Researcher: The target is a cupin from Cyanophyceae, possibly a single domain of it: MHHNWLVTDDGQYRPFGHPHSLEPGQYYRLYRFLTDVEDILATFHDDISRIEAITPLVRKLLSSSYWLKTTALTPDPEKGWASRDLYQEHEFPLTLQMVTWLPGPEIAPKTYDTWGILALVSGQMRHELGGPSLGVDPPQPEPFTQDLILNPGDVIAFTHHTRHRRITLGETPTVALALYGAPHLRP

The starting minibinder is: MTPEEEREARKRIRLAVWESLSDEERRRLERGGGDPASAPEALSTLEIYHERFDAAWERAKRA

Computed backbone of the complex, before any changes:
């Protein structure tokens, strides 16, 4: 079974969505995906509604485009990751990329100024979730008290300001399709 | 352009660029879904797509 997990800035994992995989007899072209996503962004303005509507399209894209799964990158060993933009049209408000992470702990936690969807293609990842930021200055680090193991076929989506980190497990790289709600983002 | 006009322009341009590809170029993008050996050709075809999109976008922005 493939899981969809939603993470919000309140520090919780929630399952979401139901598989509504309807498969017409044709490929789902990337240009159609981009158009459908923009239509959703024009209809819904909150992160959760956008994530819930877009995630089935991400799954449909991956099931229709096997070459996306085989375009694995060779990361620079010093950096530990590599990414390739699949489509980044002028004035396109999103980042769509394939990402490869080498095994090993990612020490720096991340907080994004936008929502995102990660769909695992290969490898295994531990996702760790921090508690909400306190309103003090300077903020004190919150411990990472919750985690999930993500396997190929799993999706994890997050709202903006979610504090989390990702750790590639095992000895093989993790490969994912990443969609972020802002242009020009890096993993 | 307004954000709505930009969105509509991107829709129009995506279709036009797709239709401008040769039959072989379209097959590389579609068939690559079933054959891993086709991935390098699919990637190079995506770059052609992006180049044509950018050119069409610049023309539309000036119009």
């Amino acid at each position: 079974m493939h899981h969809n997990w939603l993470v919000t800035d309140d520090g919780q994992y929630r399952p979401f969505g139901h598989p509504h995989s309807l498969e017409p007899g044709q490929y789902y072209r990337l240009y159609r995906f981009l158009t459908d996503v923009e239509d959703i962004l024009a209809t819904f303005h909150d992160d959760i509604s956008r994530i819930e509507a877009i995630t089935p399209l991400v799954r449909k894209l991956l099931s229709s485009s096997y070459w996306l799964k085989t375009t694995a990158l060779t990361p620079d060993p010093e950096k530990g990751w590599a990414s390739r933009d699949l489509y980044q049209e002028h004035e396109f408000p999103l980042t769509l990329q394939m990402v490869t992470w080498l095994p090993g702990p990612e020490i720096a936690p991340k907080t994004y100024d936008t929502w995102g969807i990660l769909a695992l293609v290969s490898g295994q990842m531990r996702h760790e979730l921090g508690g909400p930021s306190l309103g003090v200055d300077p903020p004190q680090p919150e411990p990472f008290t919750q985690d999930l193991i993500l396997n190929p076929g799993d999706v994890i989506a997050f709202t903006h300001h979610t504090r989390h980190r990702r750790i590639t497990l095992g000895e093989t790289p993790t490969v994912a399709l990443a969609l972020y709600g802002a242009p020009h983002l890096r993993p | 352009m307004t954000p709505e006009e930009e969105r509509e322009a991107r829709k129009r341009i995506r279709l036009a660029v797709w239709e401008s590809l040769s039959d072989e170029e379209r097959r590389r993008l579609e068939r690559g879904g079933g054959d891993p050996a086709s991935a390098p050709e699919a990637l190079s075809t995506l770059e052609i797509y992006h180049e044509r999109f950018d050119a069409a976008w610049e023309r539309a922005k000036r119009a």

Where do they meet?

Modeller: The binder's first helix faces target Tyr31, Thr35, Glu38 and Asp39. Its third lies along target Trp67, Arg84 and the loop from Tyr87 to Glu91, while its second reaches Tyr27 and Arg29. All structures and binding outcomes here are computed, not measured.

Researcher: Does p.Trp18Gln, in the binder's first helix, retain, exceed or fall short of the starting design's binding?

Modeller: It is predicted to fall short. Trp18 rests against target Arg29 and Tyr31, whereas glutamine keeps only Tyr31. The broad indole ring probably covers this patch better.

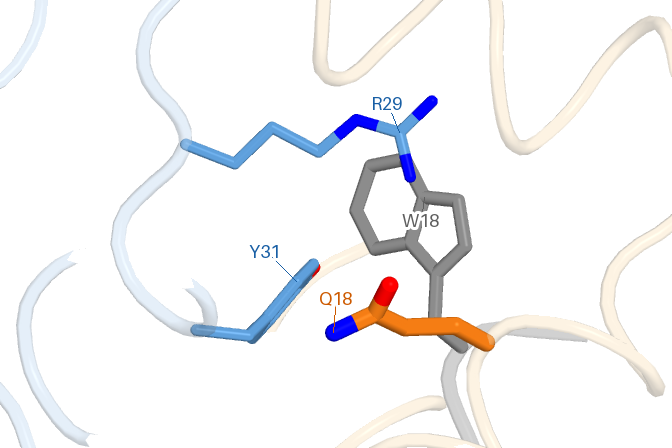
The p.Trp18Gln swap beside target Arg29 and Tyr31, with the old side chain gray, the new one orange and target residues blue. Here and below, any dashes link polar atoms that lie close in one sampled model; the text counts only contacts that most of the models share.

Researcher: Does p.Arg10Met in the first helix, with p.Glu58Lys in the third, compromise recognition?

Modeller: Yes, severely, in the prediction. Arg10 forms a salt bridge with target Glu38, hydrogen-bonds to the Glu91 backbone and packs against Phe92, while Glu58 only grazes His90. The mutant has no reliable placement. I suspect the lost arginine, but neither swap is isolated.

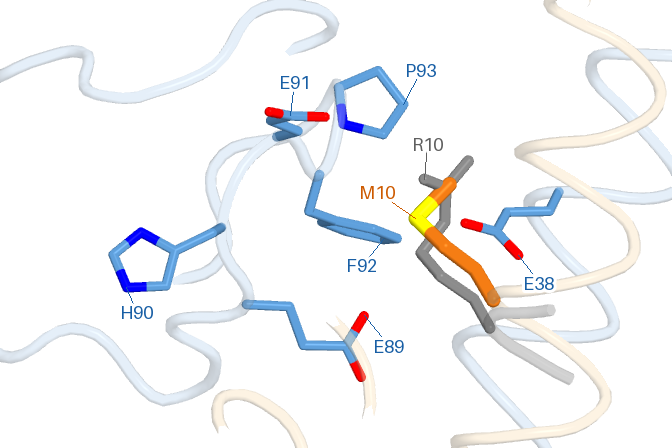
The p.Arg10Met swap near target Glu38, Glu91 and Phe92.

Researcher: Which binds more strongly, p.Arg14Tyr or the incumbent, still the starting design?

Modeller: The incumbent is predicted to, by far. Its first-helix Arg14 bridges target Glu38 and Glu89, hydrogen-bonds to Thr35 and packs against Tyr31 and Leu34. Neutral tyrosine cannot pair with those acids, which may be why no convincing complex emerges.

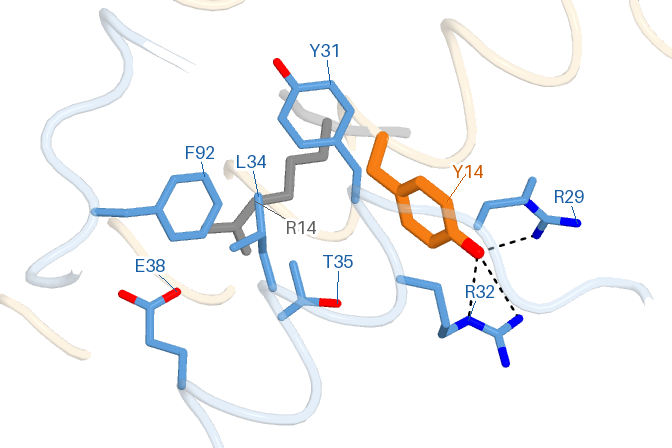
The p.Arg14Tyr swap near target Tyr31, Thr35 and Glu38.

Researcher: Would p.Arg7Leu with p.Trp57Gln hurt the binder's grip?

Modeller: Yes, the predicted weakening is large. Arg7, in the first helix, lies against target Glu38 and Ala42, and Trp57, in the third, against His90 and Glu91. With both replaced the binding mode is uncertain, and I cannot divide the blame.

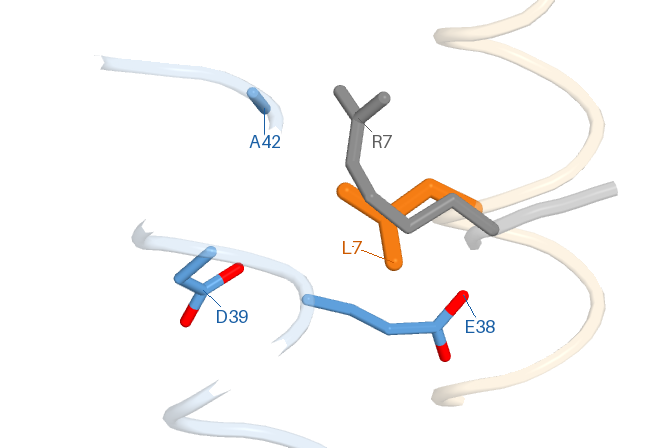
The p.Arg7Leu swap near target Glu38, Asp39 and Ala42.

Researcher: Does p.Phe53Ala, in the third helix, match the incumbent?

Modeller: It roughly retains the predicted binding. Phe53 packs against target Glu89, whereas alanine just brushes Tyr87, so the ring seems dispensable. The incumbent stays.

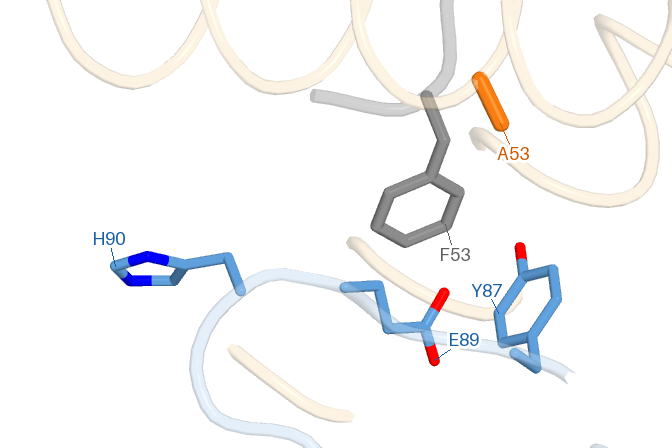
The p.Phe53Ala swap near target Tyr87, Glu89 and His90.

Researcher: Is recognition compromised by p.Glu30Met, in the second helix?

Modeller: No, it looks about the same in the model. Glu30 pairs with target Arg29 and leans on Tyr27, while methionine merely skims Tyr27. That salt bridge apparently adds little, but the swap brings no gain and is not kept.

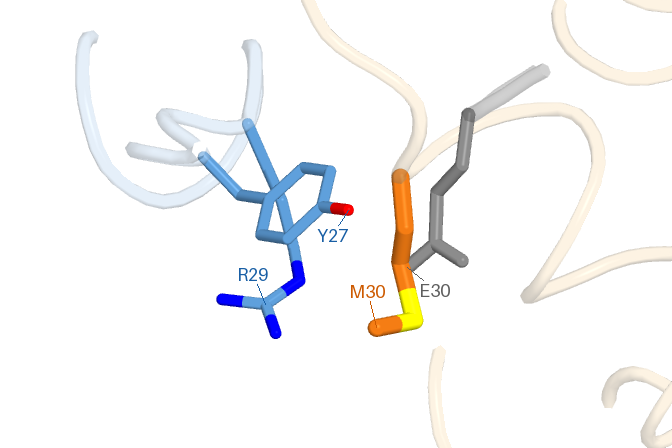
The p.Glu30Met swap beside target Tyr27 and Arg29.

Researcher: How does p.His50Lys, in the third helix, rank against the incumbent?

Modeller: The mutant is predicted to be stronger and becomes the incumbent. Both side chains pack against target Tyr87, so that contact does not explain the gain. Elsewhere, binder Ala39 picks up target Thr70 and Leu46 picks up Leu86, though other contacts lapse. A positive charge may suit the nearby acidic loop.

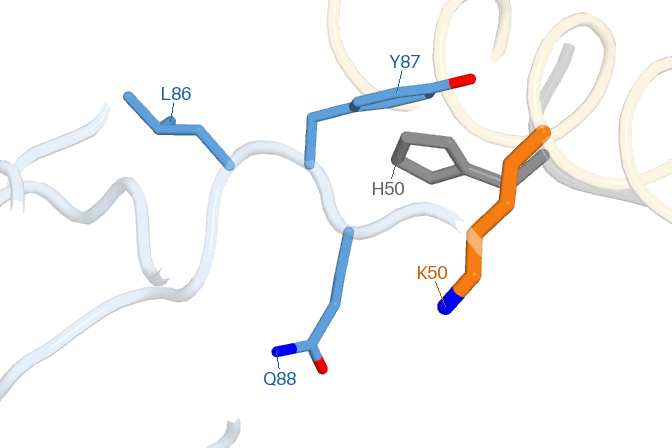
The p.His50Lys swap beside target Leu86, Tyr87 and Gln88.

Researcher: Would p.Lys11His, in the first helix, loosen the grip?

Modeller: Yes, it is expected to. Histidine preserves the packing on target Thr35 but loses the salt bridge to Asp39, probably because it is shorter and mostly neutral. Binder Arg7 takes over Asp39, apparently without making up the loss.

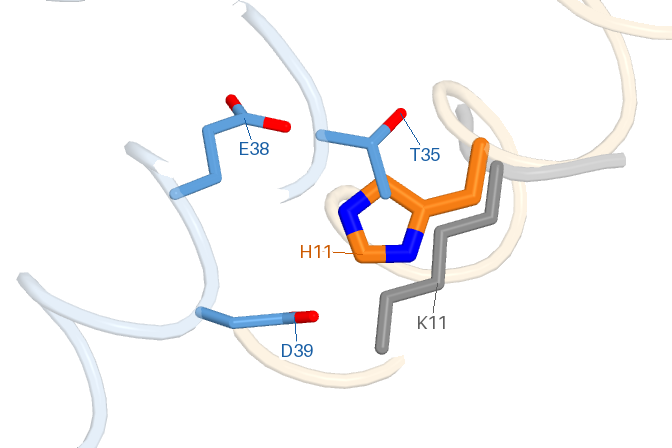
The p.Lys11His swap near target Thr35, Glu38 and Asp39.

Researcher: Does p.Leu29Asn, in the second helix, exceed the incumbent?

Modeller: It falls short in the prediction. Leu29 makes backbone hydrogen bonds to target Tyr27 and Trp67. Asparagine engages Tyr27 more closely but lets go of Trp67, and binder Leu43 and Leu46 lose packing too. Leucine may help seat the neighbouring helix.

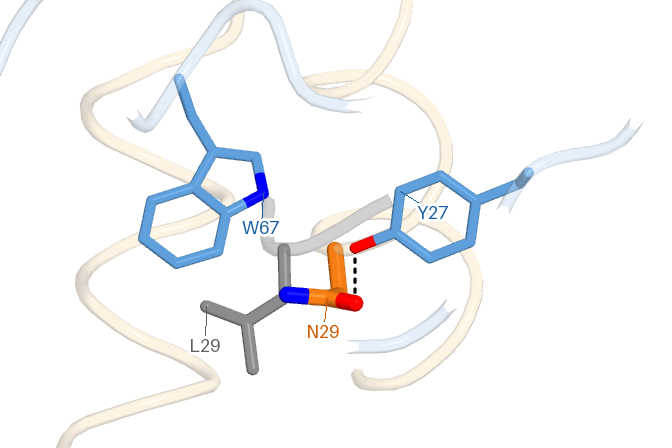
The p.Leu29Asn swap near target Tyr27 and Trp67.

Researcher: Does p.Arg14Ile compromise recognition?

Modeller: Yes, predicted recognition suffers. Isoleucine keeps only target Tyr31, giving up the bonds to Thr35, Glu38 and Glu89, and the binder shifts. Together with the tyrosine mutant, this suggests that bulk cannot replace arginine's charge and reach.

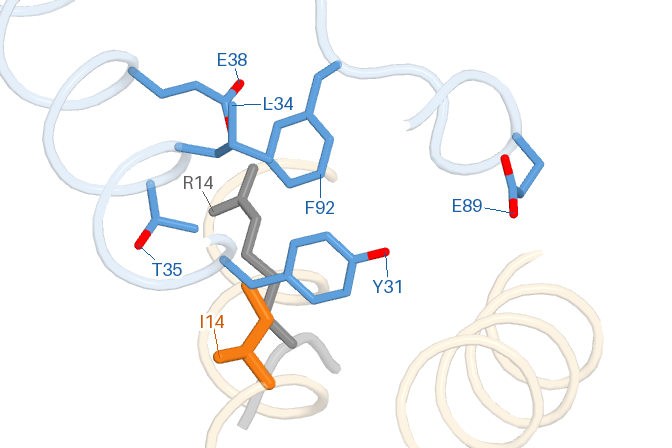
The p.Arg14Ile swap near target Tyr31, Glu38 and Glu89.

Researcher: Rank p.Leu43Asn, in the third helix, against the incumbent.

Modeller: The incumbent has the stronger computed binding. Leu43 spans target Trp67, Thr71 and Arg84, while asparagine touches only Arg84. It seems to surrender packing for nothing in return.

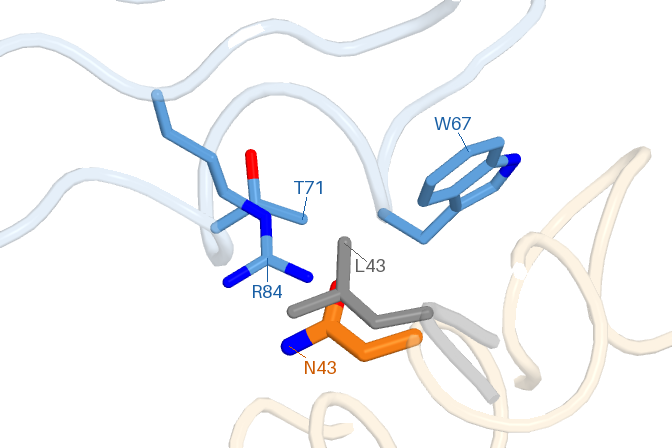
The p.Leu43Asn swap near target Trp67, Thr71 and Arg84.

Researcher: Would p.Leu43Ile with p.Leu46Met, a turn further along, hurt the grip?

Modeller: Yes, binding is predicted to weaken. Ile43 keeps target Trp67 and Thr71 but loses Arg84. Met46 keeps Tyr87 and trades Leu86 for Leu30 and Trp67. Binder Lys61 also loses its salt bridge to Glu91. These losses may matter, but neither swap can be singled out.

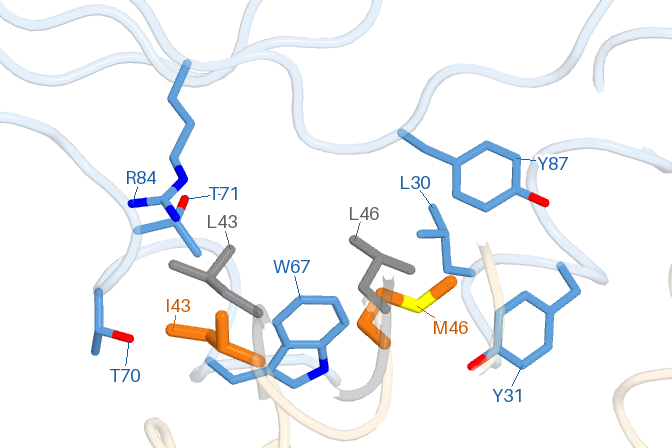
The p.Leu43Ile and p.Leu46Met swaps near target Trp67, Arg84 and Tyr87.

Researcher: Does p.Glu30Asp with p.Trp57Phe retain, exceed or fall short of the incumbent's binding?

Modeller: The prediction exceeds it, so both swaps are carried forward. Asp30 keeps target Tyr27 and Arg29, and Phe57 touches His90 more lightly than tryptophan does. Meanwhile binder Arg10 moves from Glu38 to Glu89 and bonds to the His90 backbone. That rearrangement may help, though I cannot say which swap causes it.

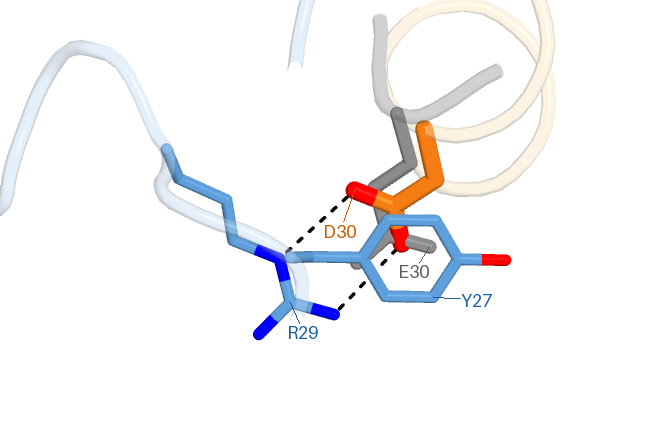
The p.Glu30Asp swap beside target Tyr27 and Arg29.

Researcher: On this new incumbent, does p.Leu43Asn compromise recognition?

Modeller: Yes, and the predicted loss is large. Asparagine holds only target Thr71, dropping Trp67 and Arg84, and binder Arg10 loses the His90 backbone. Again, lost packing appears to go uncompensated.

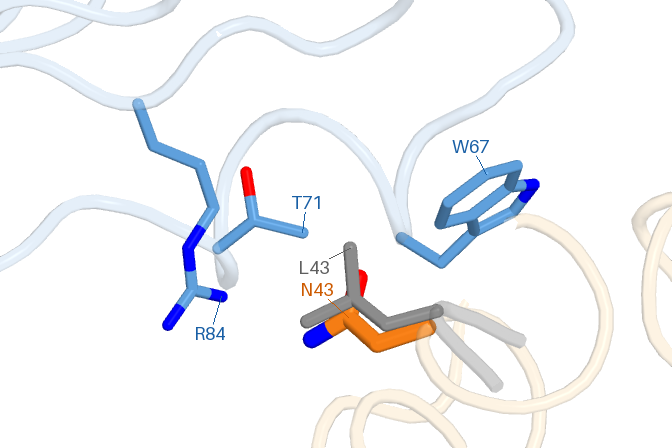
The p.Leu43Asn swap near target Trp67, Thr71 and Arg84.

Researcher: Which is stronger, the incumbent or p.Asp35Ser with p.Leu43Glu?

Modeller: The mutant appears stronger in the model and takes over. Asp35, in the loop before the third helix, has no steady target contact, while serine grazes Tyr66 and Thr70. Glu43 exchanges leucine's packing for a salt bridge with target Arg84. Charge may supply the compensation asparagine lacks, although the serine could also contribute.

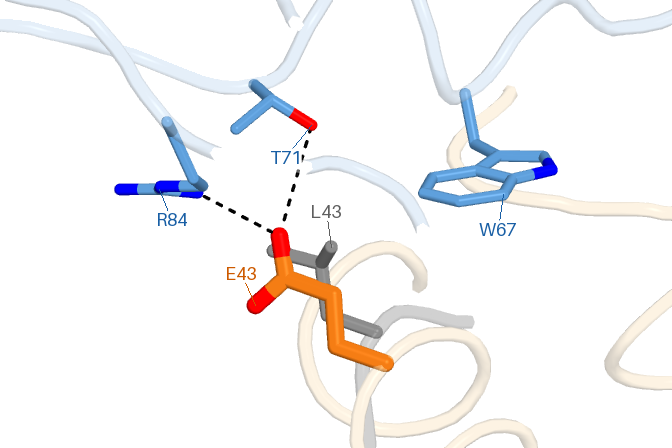
The p.Leu43Glu swap near target Trp67, Thr71 and Arg84.

Researcher: Would p.Trp18His with p.Tyr49Phe, in the third helix, hurt the grip?

Modeller: Yes, the predicted grip weakens. His18 still meets target Arg29 and Tyr31, and Phe49 keeps Tyr87 while adding Tyr31. Those contacts offer no clear explanation, though histidine's ring covers less surface.

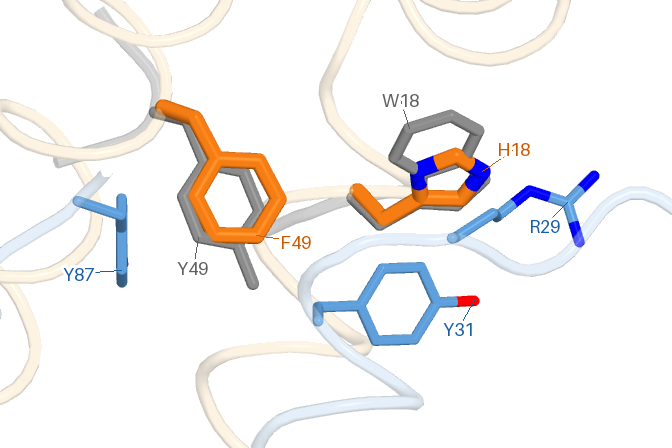
The p.Trp18His and p.Tyr49Phe swaps near target Arg29, Tyr31 and Tyr87.

Researcher: How does p.Trp18His alone compare with the incumbent?

Modeller: Its predicted binding falls far short. Histidine keeps both packing partners and adds a hydrogen bond to target Arg29, but binder Arg10 loses Glu89 and the His90 and Glu91 backbones. As with glutamine, a smaller side chain seems unable to replace tryptophan. Phe49 may soften the loss in the paired mutant.

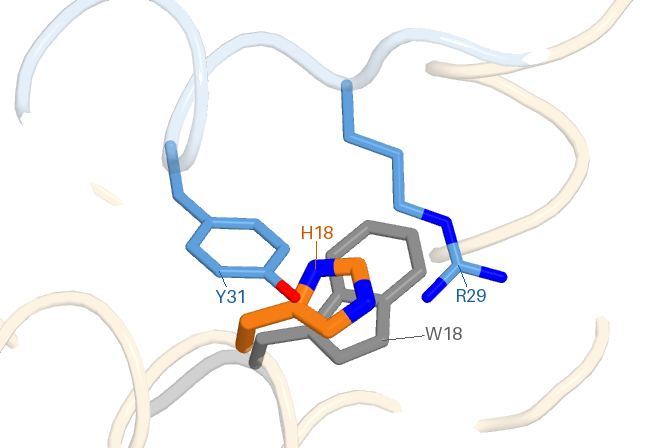
The p.Trp18His swap beside target Arg29 and Tyr31.

Researcher: Does p.Glu6Lys, in the first helix, compromise recognition?

Modeller: Yes, according to the prediction. Glu6 hardly meets target Glu91, and lysine forms a salt bridge with it. However, binder Arg10 returns to Glu38 and loses Glu89, His90 and Phe92. The new pair may cost a more useful network.

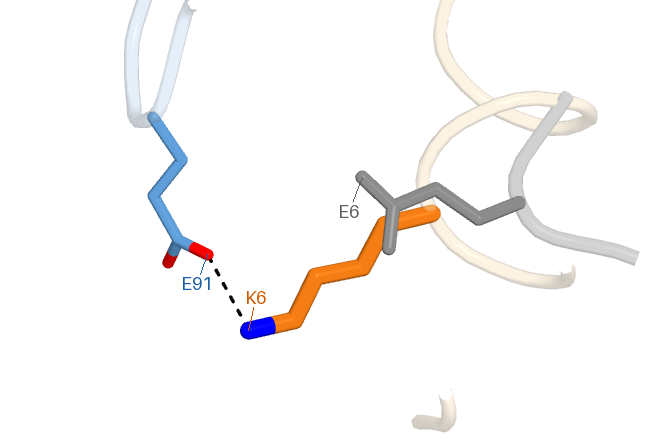
The p.Glu6Lys swap beside target Glu91.

Researcher: Which design is best overall?

Modeller: The one carrying p.Glu30Asp, p.Asp35Ser, p.Leu43Glu, p.His50Lys and p.Trp57Phe. It is predicted to bind far better than the start, with a confidently modelled interface.

Its sequence is: MTPEEEREARKRIRLAVWESLSDEERRRLDRGGGSPASAPEAESTLEIYKERFDAAFERAKRA

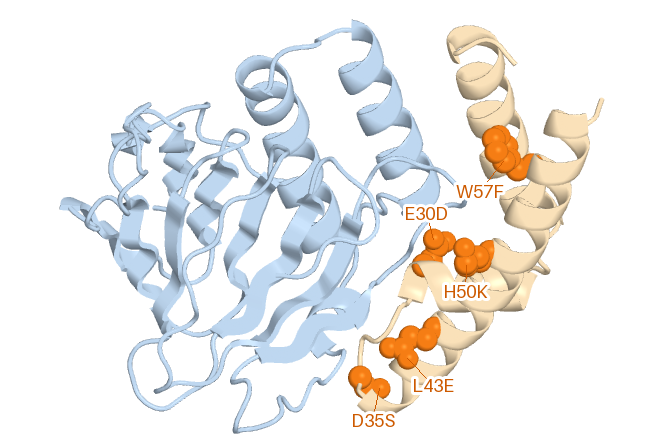
The whole final complex, with the target pale blue, the binder pale orange and side chains that differ from the start as orange spheres.

Researcher: What does this target want from a binder?

Modeller: The predictions favor long, positive side chains on the first helix: Arg14 between target Glu38 and Glu89, Lys11 against Asp39, and probably Arg10 on the loop from Glu89 to Phe92. They favor a large aromatic, Trp18, over target Arg29 and Tyr31, and leucine at binder position 29.

On the third helix they favor Lys50 along target Tyr87, with Leu46 and Tyr49 packing nearby. Glu43, facing target Arg84, is favored in company with Ser35, as is Phe57 with Asp30. Binder positions 30 and 53 look tolerant.

They argue against neutralizing positions 11 or 14, shrinking Trp18, putting asparagine at 29 or 43, or adding a salt bridge that disturbs Arg10.